# Substitutions in a minibinder against an actinomycete ester cyclase

The target is an ester cyclase from Actinomycetes. Its site combines helices, strands and loops, with a mix of nonpolar, polar and charged side chains.

Target sequence: MRRTETEAFYRHYLATCNAHAFDRLNSFVVEDVEVNDAPQGLATYVAGLRGVVQAFPDYHWHLTDLIIDADRLAARLIDTGTHQSDFLGVPPTGRAVRIQEFAVYHLREGRIAQVWVTADNMTLLDQLR

Starting minibinder, 63 residues: SLLKRLARVSPDAKEVRYQKVGKNVVLYFSDGKEIIIKPDTPQDEILDLLREIVKRDGSLFFY

Structure prediction before any mutation:
């Protein structure tokens, strides 16, 4: 893919995620997607995203930096949300969260096949106190 | 306490998945251990547990 096509793909993927339209992720992510070197699969990938937005119905991934090198992408994201439902056993706090996330993606035939991701989960938990 | 239950999980085990079971939330670990969070568990106890899990493996949540 050309660089401009790769950027348009990622922005479309992120827009789909921000619409919480996770039933459409098969257009962007392969069935056998790996996350952090684990064979997660698309169903588990989607279930994870659904779990986050179930707890934070206004959860939003803000793209702040994007680096593209052929079939690899690196994104810096700022994630925001309001804790409105149970999250991993934590009853809703009503508190706002704002965390940084970094993700590196490897594309295979125009779809996400691998993700190496880290989100600032420690800060998220501290913001819920 | 939940922290005592976490201490019985192998230090290199990772949370494999979390699931609601009735009113409980269950954390499943790669060593076969489970931690059950009941609905009346104090919130700070849950947050302390989750914080300790994040310190162990750096990743806890679905994104």
């Amino acid at each position: 893919m050309r660089r401009t096509e790769t950027e348009a793909f990622y922005r479309h993927y992120l827009a789909t995620c921000n619409a919480h339209a996770f039933d459409r992720l098969n257009s962007f992510v392969v069935e056998d997607v790996e996350v952090n070197d684990a064979p997660q699969g698309l169903a588990t990938y989607v279930a994870g995203l659904r779990g986050v937005v179930q707890a934070f119905p206004d959860y939003h991934w803000h793209l702040t930096d994007l680096i593209i090198d052929a079939d690899r992408l690196a994104a810096r994201l700022i994630d925001t949300g309001t804790h409105q439902s149970d999250f991993l056993g934590v009853p809703p706090t009503g508190r706002a969260v704002r965390i940084q996330e970094f993700a590196v993606y490897h594309l295979r035939e125009g779809r996400i096949a691998q993700v190496w991701v880290t989100a600032d989960n420690m800060t998220l938990l501290d913001q819920l106190r | 306490s939940l922290l005592k239950r976490l201490a019985r999980v192998s230090p290199d085990a990772k949370e494999v998945r979390y699931q609601k079971v009735g009113k409980n939330v269950v954390l499943y670990f790669s060593d076969g251990k489970e931690i059950i969070i009941k609905p009346d568990t104090p919130q700070d106890e849950i947050l302390d547990l989750l914080r300790e899990i994040v310190k162990r493996d750096g990743s806890l949540f679905f994104y």

Every structure here is predicted, and every binding outcome is computed from those structures rather than measured.

## Round 1: glutamine 43 to valine and leucine 47 to glutamate

In the binder's second helix, Gln43 rests on target Val90, while Leu47 meets target Val90, Leu128 and Arg129. Benchmarked against the starting design, the variant ranks far lower for predicted binding and is dropped.

It cannot be placed reliably on the target. Burying a charge at position 47 is a plausible cause, but the two substitutions are not tested separately.

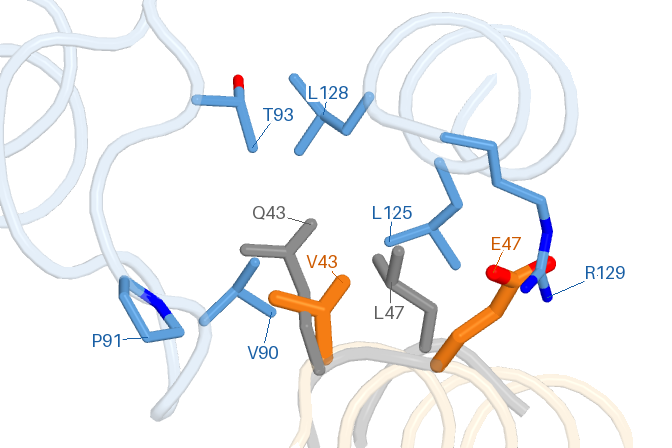
Leucine 47 to glutamate and glutamine 43 to valine are overlaid on the earlier pose near target Val90, Leu128 and Arg129, with old side chains gray, new ones orange and target residues blue. Throughout, dashed lines are the polar contacts of just the one model drawn; a bond that most other predictions lack is treated as absent in the text.

## Round 2: valine 54 to glycine

Further along that helix, binder Val54 lies against target Asn121 and Met122. With glycine in place, predicted binding falls, so valine stays.

Gly54 only grazes target Met122. Removing the side chain probably costs packing, and glycine may also loosen the helix.

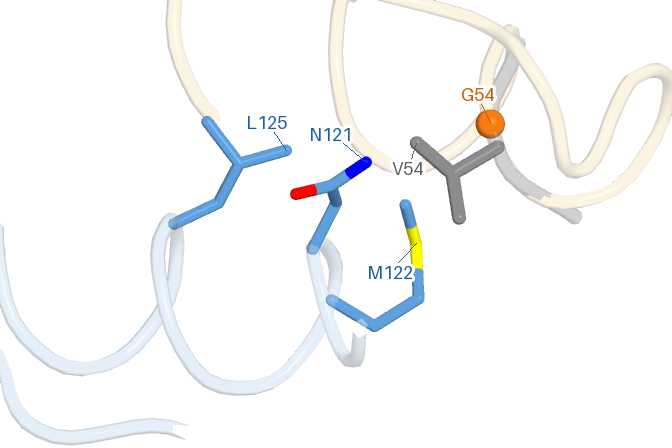
Valine 54 to glycine is shown with target Asn121, Met122 and Leu125.

## Round 3: isoleucine 46 to valine and serine 59 to asparagine

The binder's helical Ile46 contacts target Gly89 and Val90, and Ser59, in its tail loop, brushes target Asn121. Modelled binding improves after these substitutions, and both are carried forward.

Val46 keeps the same partners, while Asn59 lightly touches target Asn36, Val117, Thr118 and Asn121. These small differences do not clearly explain the gain, and neither substitution can take sole credit.

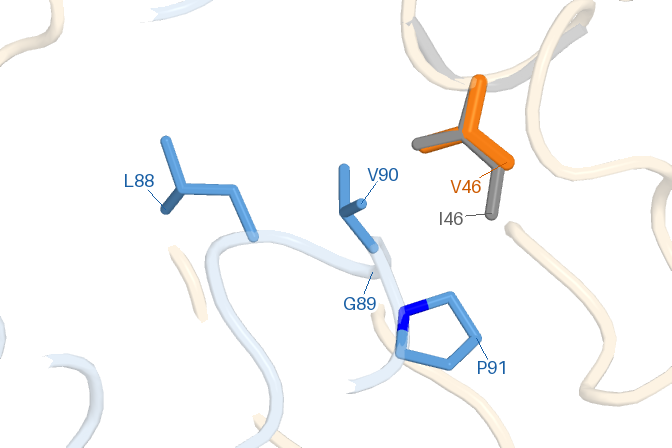
Isoleucine 46 to valine is shown beside target Leu88, Gly89, Val90 and Pro91.

## Round 4: asparagine 59 to aspartate

Binder Asn59 makes only glancing contacts, including with target Val117 and Asn121. The aspartate variant is expected to bind about as well as the best design so far, which keeps asparagine.

Asp59 hydrogen-bonds to target Asn121, while binder Tyr63 leaves target Leu49. The gain and loss may offset each other.

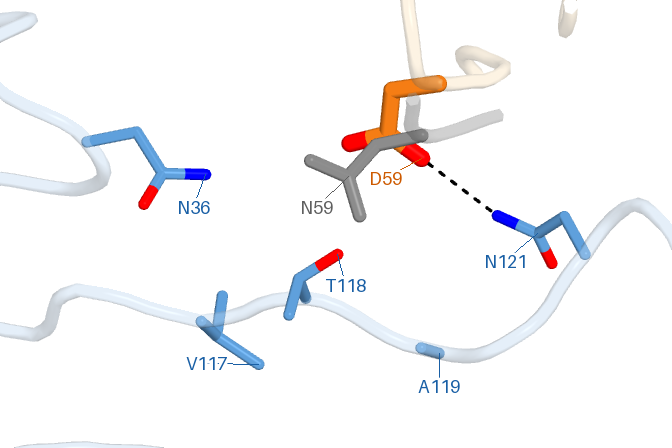
Asparagine 59 to aspartate is shown near target Asn36, Val117 and Asn121.

## Round 5: leucine 50 to methionine

From the second helix, binder Leu50 spans target Leu88 and Leu125. Against the best design so far, the methionine variant ranks lower for computed binding and is set aside.

Met50 reaches the same pair. Elsewhere, binder Leu60 loses target Leu88, and binder Tyr63 trades target Leu49 for Ile99, Ala119 and Asn121. Flexible methionine may fit this space less snugly than branched leucine.

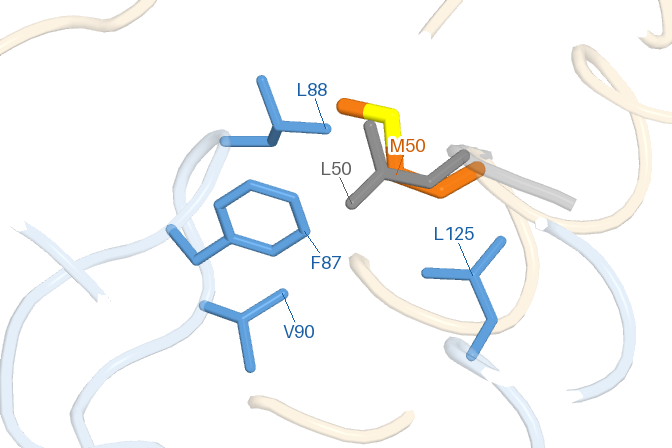
Leucine 50 to methionine is shown with target Leu88 and Leu125.

## Round 6: valine 25 to glutamate

Val25, on the binder's second strand, sits against target Leu88 and Gly89. With glutamate in place, predicted binding falls sharply, and valine is retained.

Glu25 still meets target Gly89 but loses Leu88 and lies close to target Asp86. Repulsion between the acids probably compounds the loss of nonpolar contact.

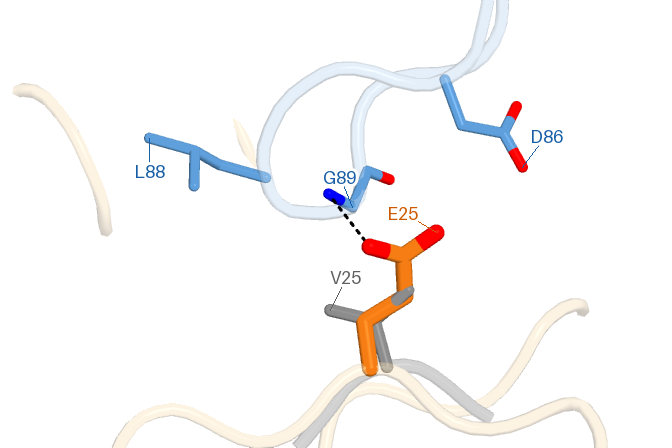
Valine 25 to glutamate is shown beside target Asp86, Leu88 and Gly89.

## Round 7: tyrosine 63 to aspartate

The binder's terminal Tyr63 leans on target Leu49. Computed binding remains comparable after the change to aspartate, which is not adopted.

Asp63 only skims target Ala47, and binder Asn59 gains a hydrogen bond to target Asn121. The terminal ring seems to contribute little, though the new bond could compensate for its loss.

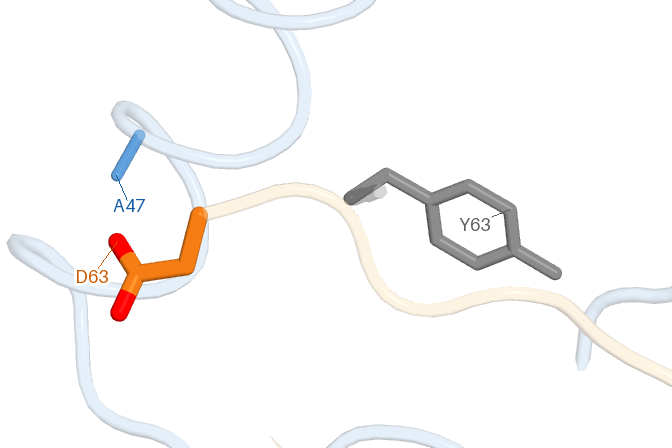
Tyrosine 63 to aspartate is shown near target Ala47, with the old binder overlaid on the new pose.

## Round 8: glutamine 43 to arginine

Binder Gln43 contacts target Val90 from early in the second helix. Benchmarked against the best design so far, the arginine variant ranks higher for predicted binding and is carried forward.

Arg43 keeps target Val90 and adds Thr93, while binder Tyr63 leaves target Leu49. The longer side chain may offer enough packing to outweigh the like charge of nearby target Arg95.

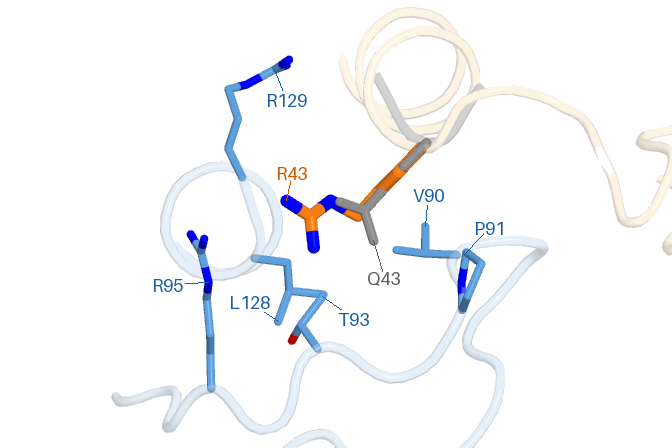
Glutamine 43 to arginine is shown with target Val90, Thr93 and Arg95.

## Round 9: tyrosine 63 to glycine

Binder Tyr63 now hydrogen-bonds to target Gln40 and lies along target Thr44, Ala47 and Gly48. The glycine variant is predicted to bind about as well as the best design so far, and tyrosine stays.

Gly63 has faint contact with target Ala47 and Gly48, and binder Phe61 picks up target Thr44. Together with the aspartate result, this suggests that the terminal side chain is dispensable.

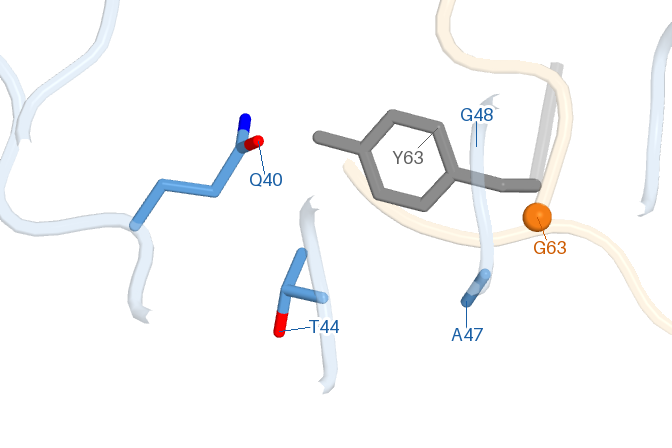
Tyrosine 63 to glycine is shown near target Gln40, Thr44, Ala47 and Gly48.

## Round 10: leucine 50 to phenylalanine

Binder Leu50 is seated against target Leu88 and Leu125. With phenylalanine in place, modelled binding falls, so leucine remains.

Phe50 keeps both partners, and the binder's tail gains contacts with target Val35 and Asn121. However, binder Val25 loses target Leu88 and Gly89, and binder Val46 also loses Gly89. The bulkier ring probably pushes these neighbours away from the target loop.

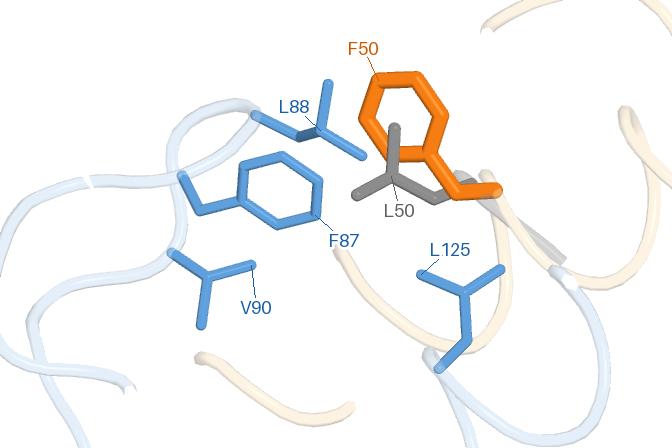
Leucine 50 to phenylalanine is shown among target Phe87, Leu88, Val90 and Leu125.

## Round 11: leucine 47 to lysine

Binder Leu47 nestles among target Val90, Leu125, Leu128 and Arg129. Predicted binding deteriorates greatly after the change to lysine, which is discarded.

No dependable arrangement of the complex emerges, so the new contacts are unknown. Lysine would bring a positive charge into a largely nonpolar patch beside an arginine. Alongside round 1, this suggests that charge of either sign is unwelcome here.

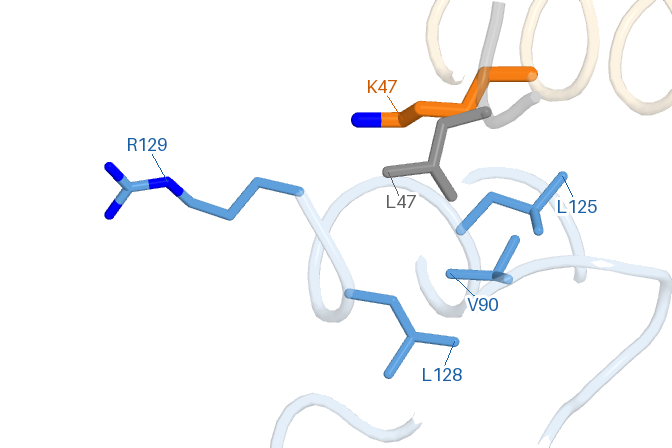
Leucine 47 to lysine is shown with target Val90, Leu125, Leu128 and Arg129.

## Round 12: arginine 51 to tyrosine

The binder's helical Arg51 lies against target Met122 and forms a salt bridge with target Asp126, close to the like charge of Arg129. The tyrosine variant is expected to bind less avidly than the best design so far and is dropped.

Tyr51 contacts target Met122 and Leu125 but cannot form the salt bridge. That charge pair appears to be worth more than the ring's packing.

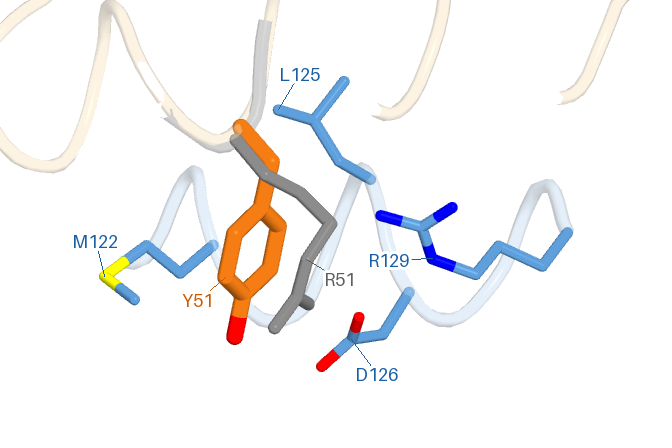
Arginine 51 to tyrosine is shown beside target Met122, Leu125, Asp126 and Arg129.

## Round 13: leucine 50 to phenylalanine and phenylalanine 62 to isoleucine

Binder Leu50 meets target Leu88 and Leu125, while Phe62 in the binder's tail touches target Val52, Phe87 and Leu88. Compared with the best design so far, the variant ranks lower for computed binding, and neither substitution is kept.

Phe50 holds the same partners, Ile62 moves to target Val117, and binder Tyr63 gains target Val52. Binder Val46 again loses target Gly89. Phe50 alone is unfavorable in round 10 and could explain this result, leaving the effect of Ile62 unresolved.

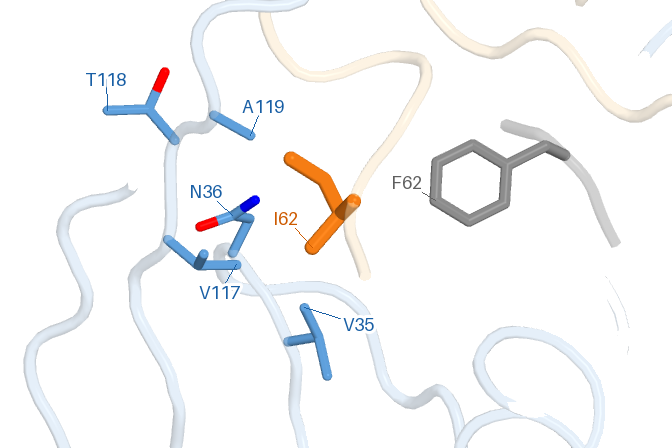
Phenylalanine 62 to isoleucine is shown near target Val35 and Val117, with the old binder overlaid on the new pose.

## Round 14: leucine 50 to valine

Binder Leu50 bridges target Leu88 and Leu125. With valine in place, predicted binding falls steeply, and leucine is retained.

Val50 still touches both, but binder Val25 loses target Leu88. Valine is shorter and less suited to a helix, which may matter, although the contacts alone do not explain so large a drop.

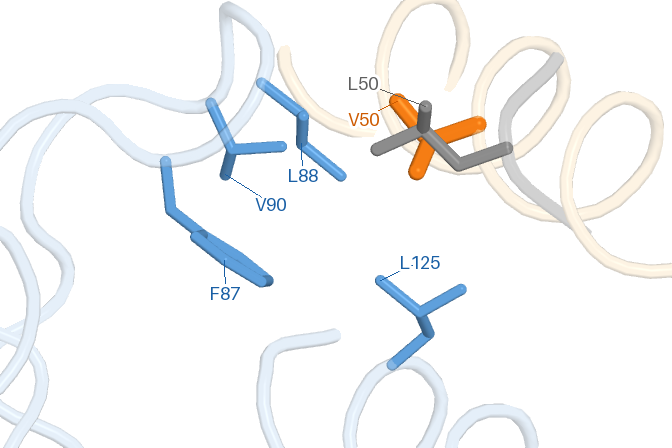
Leucine 50 to valine is shown with target Leu88 and Leu125.

## Round 15: phenylalanine 61 to valine

In the current model, Phe61 in the binder's tail only brushes target Leu88. Computed binding deteriorates after the change to valine, so phenylalanine stays.

Val61 makes a similarly faint contact with target Gln40. Such marginal contacts do not account for the loss, though the ring may help to organize the tail.

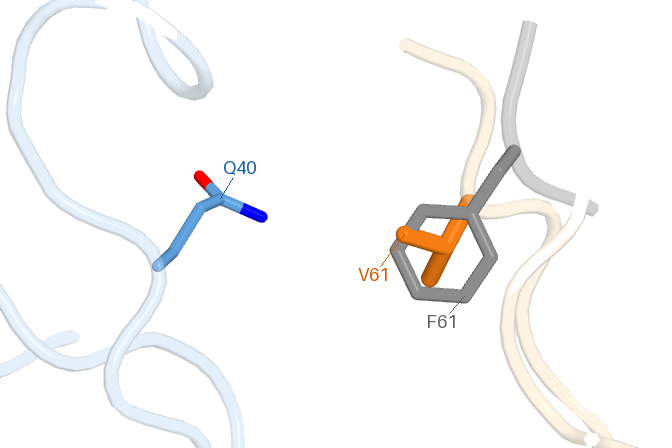
Phenylalanine 61 to valine is shown near target Gln40.

## Round 16: glutamate 15 to isoleucine

Glu15, in the loop before the binder's first strand, has no consistent contact with the target. The isoleucine variant is predicted to bind more avidly than the best design so far and is adopted.

Ile15 settles against target Leu88. Binder Val16 gains target Thr44, and binder Tyr18 meets target Gly51 and hydrogen-bonds to its backbone. Meanwhile, binder Val25 loses target Leu88 and binder Phe62 loses target Phe87. Replacing a charge with a nonpolar group probably lets the first strand lie closer to the target.

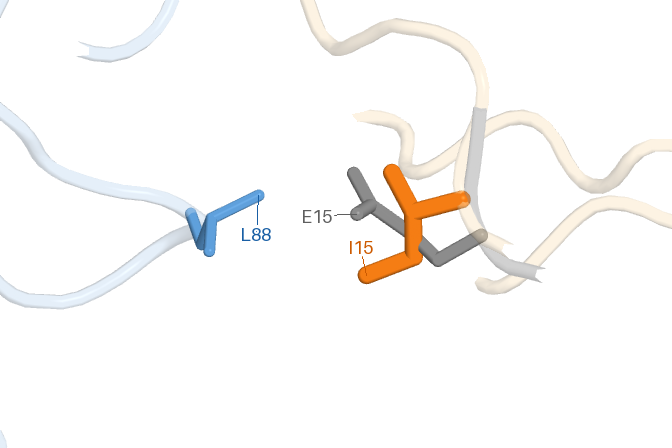
Glutamate 15 to isoleucine is shown beside target Leu88, with the old binder overlaid on the new pose.

## The resulting design

The best design overall carries glutamate 15 to isoleucine, glutamine 43 to arginine, isoleucine 46 to valine and serine 59 to asparagine. It ranks far above the start for predicted binding, and its interface is modelled with confidence.

Final sequence: SLLKRLARVSPDAKIVRYQKVGKNVVLYFSDGKEIIIKPDTPRDEVLDLLREIVKRDGNLFFY

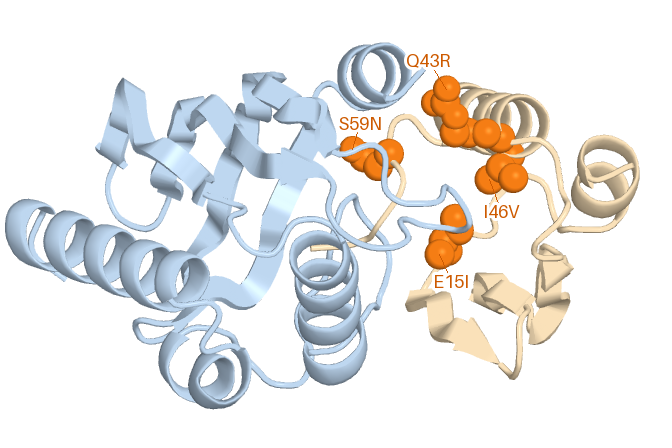
The whole complex shows the target in pale blue and the binder in pale orange, with the substituted side chains as orange spheres.

## What this target wants from a binder

The predictions favor nonpolar coverage of the target's Leu88 to Val90 loop and its helix around Met122, Leu125 and Leu128. The binder's second helix supplies much of this through Leu47, Leu50 and Val54. Shape seems to matter at binder position 50, where leucine outranks methionine, phenylalanine and valine even though all reach the same partners. Binder Ile15 and Val25 extend the coverage of the loop.

Around that core, the predictions favor arginine at binder position 43 and at position 51, where it pairs with target Asp126. Binder Asp44 and Asp48 form salt bridges with target Arg129, although neither is tested. In the binder's tail, phenylalanine is preferred to valine at 61, while 59 accepts asparagine or aspartate and 63 tolerates losing its ring. Tail contacts shift between models and deserve less trust.

The predictions argue against charge at binder position 47, an acid at 25 near target Asp86, glycine at 54, and trading the salt bridge at 51 for aromatic packing.